Substitutions in a minibinder against a DUF305 protein

The starting design was a helical minibinder of 87 residues, set against a DUF305 domain-containing protein from Streptosporangiales. Its second, third and fourth helices lay across several target helices and an adjoining loop. All structures and binding effects described here were computed, and none was measured.

Target sequence: MAGLSLLLAAACAPPDDGPPVNAEDVMFVQMMVQHHRQGIEIAKLGAARATDPELKTLTAAIESTQQSEVEMMLRWLHSWDQPLTPAKDAHDHHGGMPETDVKQIQALKRSRNFEYDLCNLLIAHQDDAVQMAAAEVSGGANPEVQKWAAQVQTSRKGQIDLMMELIKK

Starting design: MSDLEKLKEIAKTNKPAFFGLVLAIDFIFEAIVDIQKSEDPDSEENKAAKAFLAETYNDFQAILFEVTSEDKELLFELYEFRRKARQ

In silico complex, binder last:
């Protein structure tokens, strides 16, 4: 063990007088900010183009709620003195983060089966959020972030169930 | 035809292959989380591993999406499977 490694770990420790924050909290929030920006883009398409009034209402609500959540997450990262995204190097263009394929979002704009393709994409997107939130609940250190992550699991599962019901019709 | 295109074509018609892909995606995600929990998640070796795993995860998820875009019944089966797996 090198003394430099110990110094780097100590430099990353949370402040003594604040709630604990670990690397999993930081990665989770950074991933969720980027993930939410994609979710908002998908939801905007639904709010603008869906003809089913329930789907149009749901996607407008998702857009609004997730914008508020992005603002909250940016405040967390700012208070922790953490960047909005992880650092990347020349060999690692994605920083080790799962993301929705941009090509699928672009294809949605041209879809001939828009409402089904919208739900299929948004269900997959929200299921990713459930998975990321589950990892934060189990491995995070910050109680406020873990509590929000548990709420994400519940709310996104409900949204998935609603969209599955909508595409049955 | 690339290996990913071959996998997509198989997954469209072979349910065990489709769900094998679903399980692989879940294990890849857990591997990323395990690296993040390690003592040095941002070493050069671990950054490279996470990047590779994330790229593979994203490629496999794109395949799942393509398959379920054409098969509504399989979409329902997928999310019933995931609902049970994540309780």
């Amino acid at each position: 063990m090198a003394g430099l490694s110990l110094l780097l770990a100590a430099a990353c420790a949370p402040p003594d007088d604040g709630p604990p924050v670990n690397a999993e909290d930081v990665m989770f929030v950074q991933m969720m900010v980027q993930h939410h920006r994609q979710g908002i883009e998908i939801a905007k398409l639904g709010a603008a183009r869906a003809t089913d009034p329930e789907l149009k209402t749901l996607t407008a609500a998702i857009e609004s709620t997730q914008q508020s959540e992005v603002e909250m997450m940016l405040r967390w990262l700012h208070s922790w003195d953490q960047p909005l995204t992880p650092a990347k190097d020349a060999h690692d263009h994605h920083g080790g983060m799962p993301e929705t394929d941009v090509k699928q979002i672009q294809a949605l704009k041209r879809s001939r089966n828009f409402e089904y393709d919208l739900c299929n994409l948004l269900i997959a997107h929200q299921d990713d959020a459930v998975q990321m939130a589950a990892a934060e609940v189990s491995g995070g250190a910050n109680p406020e972030v873990q509590k929000w992550a548990a709420q994400v699991q519940t709310s996104r599962k409900g949204q998935i169930d609603l969209m599955m019901e909508l595409i049955k019709k | 035809m690339s290996d990913l295109e071959k996998l997509k074509e198989i997954a469209k018609t072979n349910k065990p292959a489709f769900f094998g892909l679903v399980l692989a995606i879940d294990f890849i995600f857990e591997a990323i989380v395990d690296i993040q929990k390690s003592e040095d998640p941002d070493s050069e070796e671990n950054k490279a591993a996470k990047a590779f795993l994330a790229e593979t995860y994203n490629d496999f998820q794109a395949i799942l999406f393509e398959v379920t875009s054409e098969d509504k019944e399989l979409l329902f089966e997928l999310y019933e499977f995931r609902r049970k797996a994540r309780q």

Binder residues F29, F65, L75 and F76 supplied much of the nonpolar contact, while R82, R83 and R86 paired with the target's acidic D127 and D161. Each trial altered the binder and was compared with the reference, the best design up to that point.

Trial 1 made A62S in the third helix, where alanine lightly brushed target D101 and Q104. Predicted binding was essentially unchanged, and the starting design remained the reference. The serine hydrogen-bonded to both residues, but these bonds may only have repaid the cost of taking polar groups out of water.

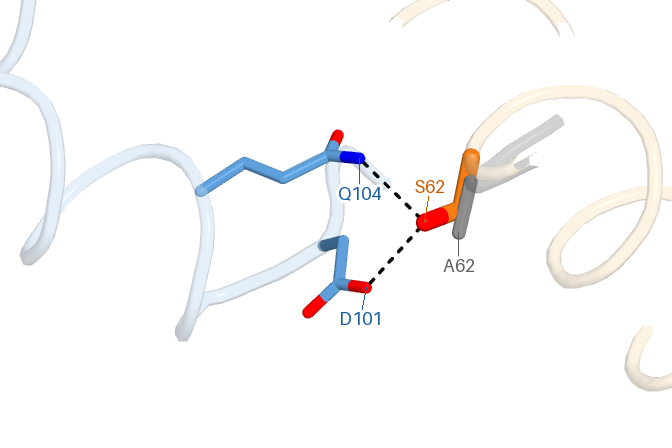
A62S beside target D101 and Q104, with the old side chain gray, the new one orange and target residues blue. Each close-up shows one of several predicted models, with close polar atoms joined by dashes; only those that persist from model to model count as bonds in the text.

Trial 2 tested N58Y in the same helix, replacing an asparagine that hydrogen-bonded to the backbone of target E99. The variant ranked far lower and was dropped. It could not be placed reliably on the target, perhaps because a bulky ring cannot reproduce the small amide's fit against the loop.

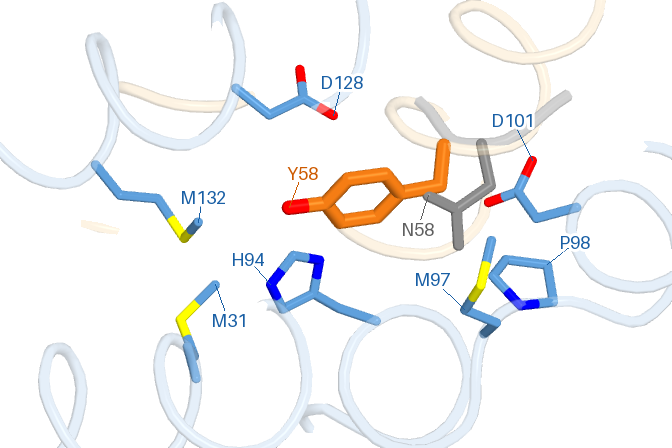
N58Y among target residues including H94, M97, P98 and D101.

Trial 3 introduced S69H in the loop after the third helix, where serine grazed target Y116, D117 and N120. The calculation strongly disfavored it, so serine stayed. No dependable binding arrangement emerged, and crowding by the larger ring is one possible cause.

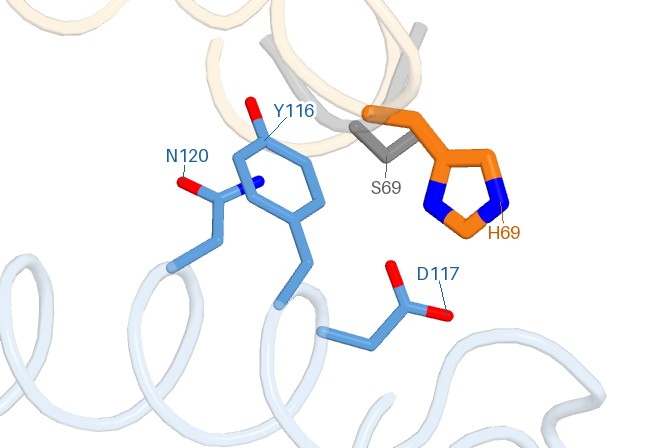
S69H near target Y116, D117 and N120.

Trial 4 combined K37I/Y57I. K37, in the second helix, had only glancing contact with target E24 and G139, whereas Y57 rested on target P98 and hydrogen-bonded to D128 and Q131. Predicted binding was weaker, and neither substitution was kept. Both isoleucines made only marginal contact. Losing the tyrosine's bonds probably outweighed some gains elsewhere, although the pair was not separated.

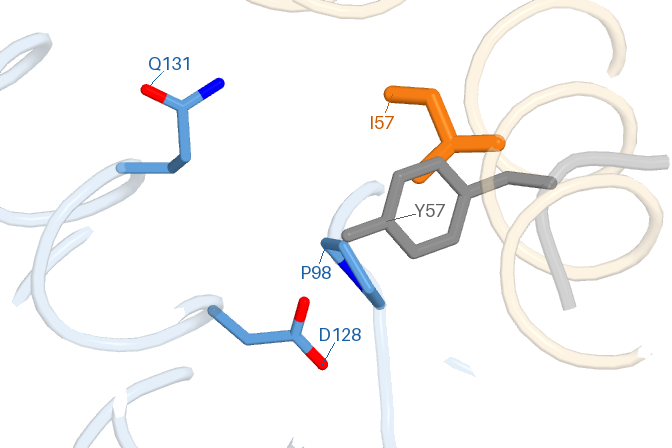
Y57I with target P98, D128 and Q131.

Trial 5 made L75T in the fourth helix, where leucine nestled against target Y116, N120 and M164. Predicted binding was greatly reduced, and leucine was retained. The variant's placement was uncertain; threonine was probably too short and polar to fill this largely nonpolar site.

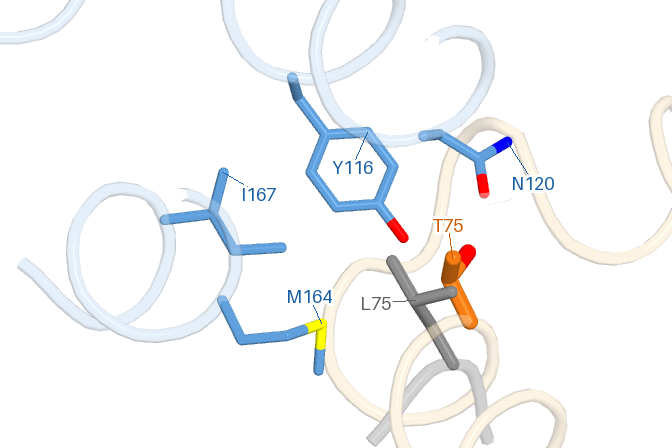
L75T laid onto the reference pose, with target Y116, N120, M164 and I167.

Trial 6 paired Y57L/N58H, replacing the tyrosine bonded to target D128 and Q131 and the asparagine bonded to the target's E99 backbone. This design ranked far lower and was set aside. It gave no reliable complex. Either substitution could have been responsible, though the result fit the earlier signs that these polar contacts mattered.

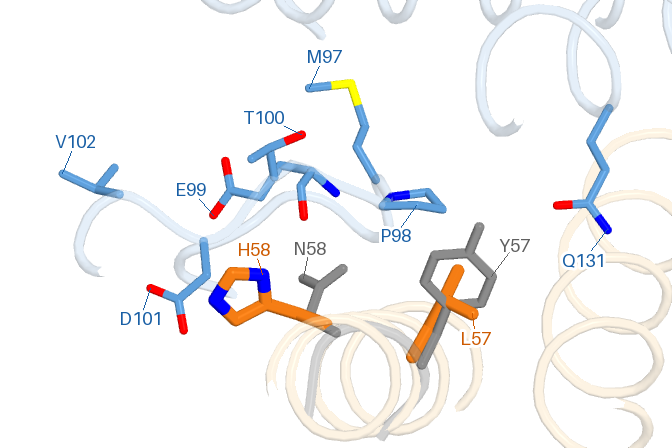
Y57L/N58H laid onto the reference pose, with target M97 through V102 and Q131.

Trial 7 tested K37R, at the lysine that scarcely reached target E24 and G139. Predicted binding improved, and this variant became the reference. Arginine lay against target E24 in a salt bridge and hydrogen-bonded to S138 and the backbone of A135. Its broad guanidinium group likely linked partners that neither lysine nor isoleucine could span.

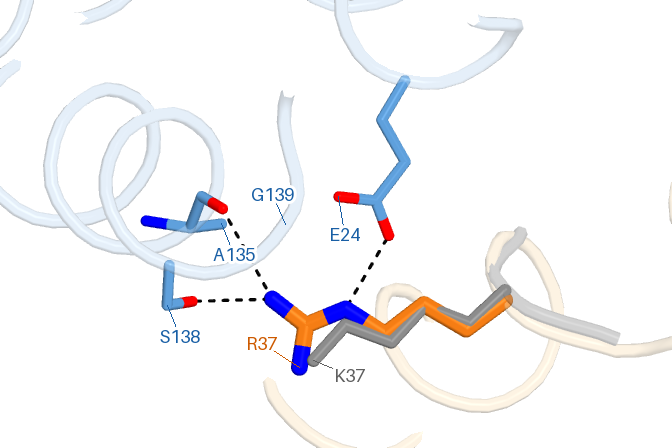
K37R with target E24, A135, S138 and G139.

Trial 8 introduced Q61R in the third helix, where glutamine hydrogen-bonded to target D128. Predicted binding was much weaker, so glutamine stayed. The arginine formed salt bridges with target D127 and D128, while binder R37 lost its packing against target E24. These contacts do not readily explain so large a drop, but they show that new salt bridges need not improve a prediction.

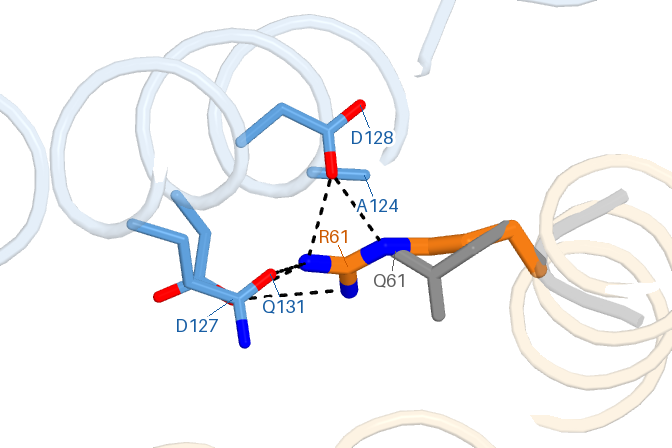
Q61R with target A124, D127, D128 and Q131.

Trial 9 repeated A62S on the K37R reference, in which the alanine sat against target D101 and its backbone bonded to Q104. The ranking again held about level, and the substitution was not adopted. Serine added the same hydrogen bonds as before, apparently for no net benefit.

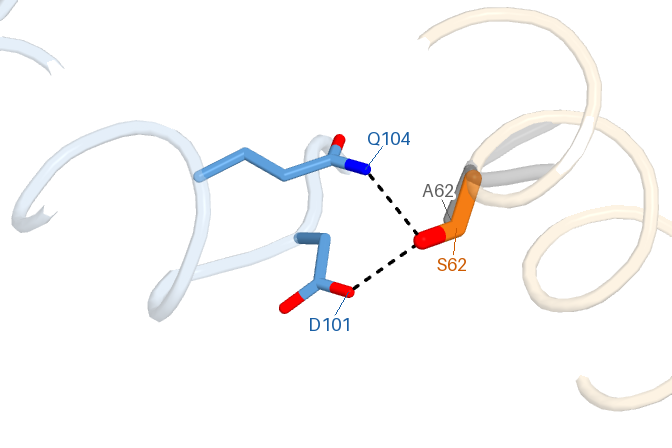
A62S next to target D101 and Q104.

Trial 10 revisited S69H, with the serine still just skimming target Y116, D117 and N120. The variant ranked lower and was discarded. This time histidine was modelled with a hydrogen bond to target D117, which may not have offset the cost of accommodating its ring.

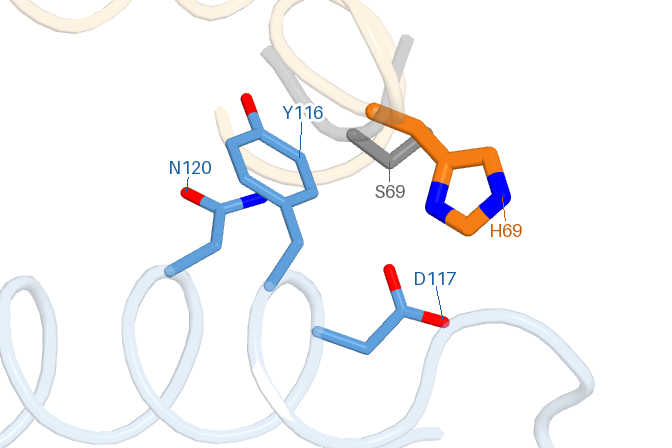
S69H alongside target Y116, D117 and N120.

Trial 11 combined N14D/F76I. N14 lay in a loop with no lasting target contact, and F76, in the fourth helix, leaned on target M164, I167 and K168. The calculation favored the pair, and both joined K37R in the reference. D14 likewise made no lasting contact, I76 kept target M164 and K168, and binder R86 gained contacts with target V130 and K157. A more compact hydrophobic side chain may have let the helix settle, but neither substitution can be credited alone.

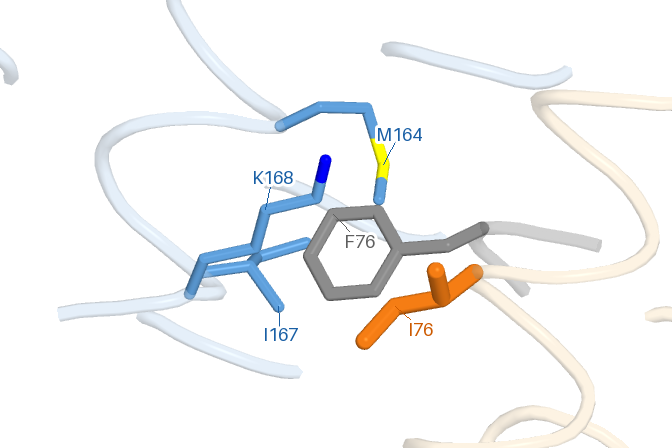
F76I with target M164, I167 and K168.

Trial 12 made S69T, at the loop serine on the fringe of target Y116, D117 and N120. Predicted binding was reduced, leaving the reference as it was. Threonine gained a hydrogen bond to target N120. Since histidine had also been disfavored, this loop position probably suited a small residue.

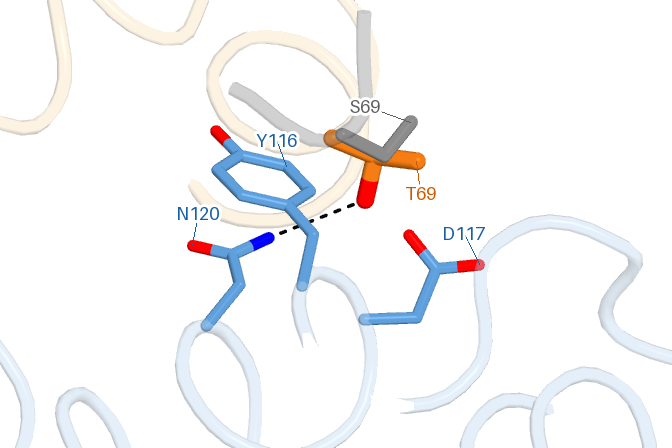
S69T near target Y116, D117 and N120.

Trial 13 tested K50R/K72Q. K50, in the third helix, brushed target M27 and G96, while K72, in the fourth, lay along target Y116 and I167 and hydrogen-bonded to the I167 backbone. The pair ranked far lower and was not kept. No trustworthy pose was found. Loss of the K72 contacts is a plausible cause, though K50R may have contributed.

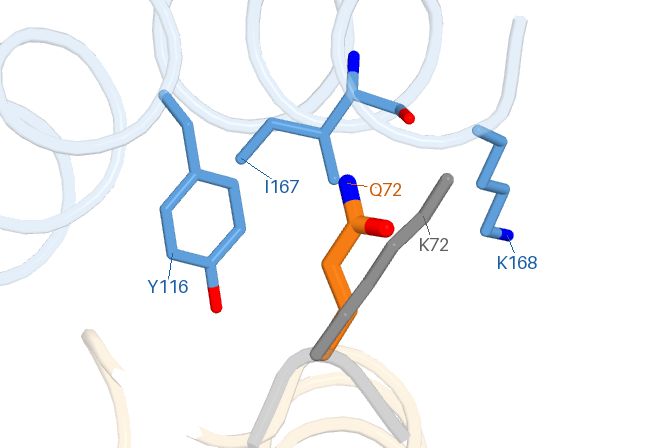
K72Q laid onto the reference pose, with target Y116, I167 and K168.

Trial 14 introduced K72P alone, replacing that same lysine against target Y116 and I167. It was heavily disfavored by the calculation, and lysine stayed. The binder took a different pose, with no persistent target contact from the proline. Proline lacks lysine's reach and may also have distorted the helix backbone.

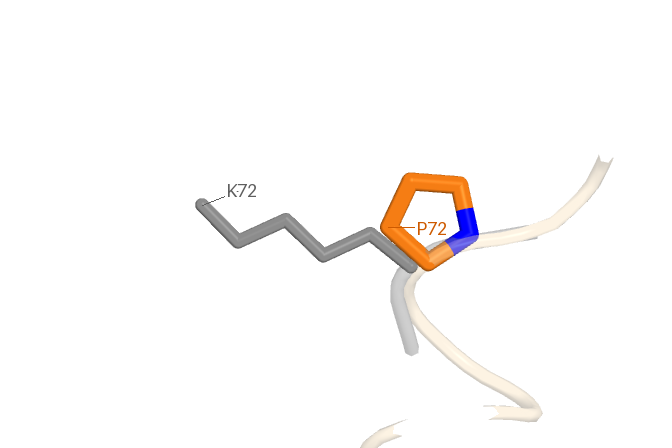
K72P, with the old binder laid onto the new pose.

Trial 15 made F27E in the second helix, where phenylalanine had no consistent contact with the target. Predicted binding was stronger, and the variant became the reference. Glutamate did not engage the target either, so the effect was presumably indirect. Binder V33, E66 and D71 gained contacts with target A135, Q104 and Y116, respectively, while binder F29 lost target A135 and binder Y79 lost target I160 and D161. This exchange does not clearly explain the gain.

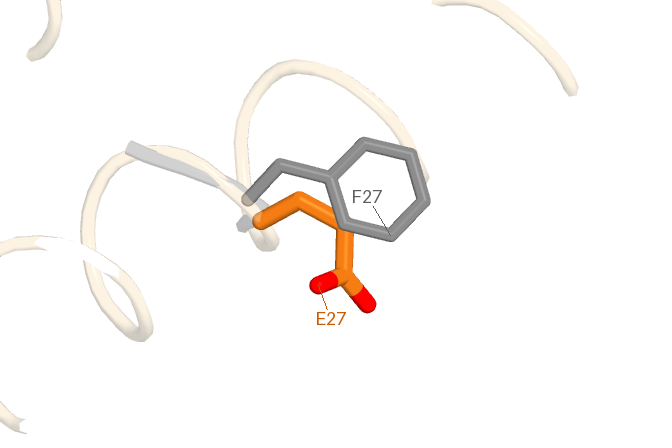
Close-up of F27E on the binder.

The best design overall carried N14D/F27E/K37R/F76I. It ranked far higher than the start and had a confidently predicted interface.

Final design: MSDLEKLKEIAKTDKPAFFGLVLAIDEIFEAIVDIQRSEDPDSEENKAAKAFLAETYNDFQAILFEVTSEDKELLIELYEFRRKARQ

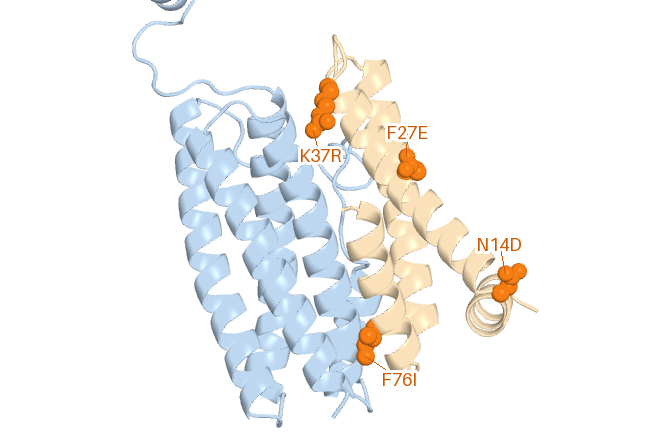
The whole final complex, with the target pale blue, the binder pale orange and side chains that differ from the start as orange spheres.

Against this target, the predictions favored a hydrophobic contact surface flanked by well-placed polar groups. On the binder, that meant F29 against target P98 and M132, F65 against target L121, and L75 and I76 on the target patch formed by Y116, M164 and I167, with the long K72 side chain beside them. Binder Y57, N58 and Q61 supplied hydrogen bonds to target D128, Q131 and the E99 backbone. Arginine suited binder position 37, facing target E24, while the unvaried R82, R83 and R86 met target D127 and D161.

The predictions argued against enlarging binder S69, placing a ring at 58, making 75 short and polar, or putting arginine at 61 or proline at 72. Designs lacking Y57 also ranked lower, though each carried another substitution. An added hydrogen bond or salt bridge was not enough by itself, and a substitution without direct target contact, F27E, could still improve predicted binding.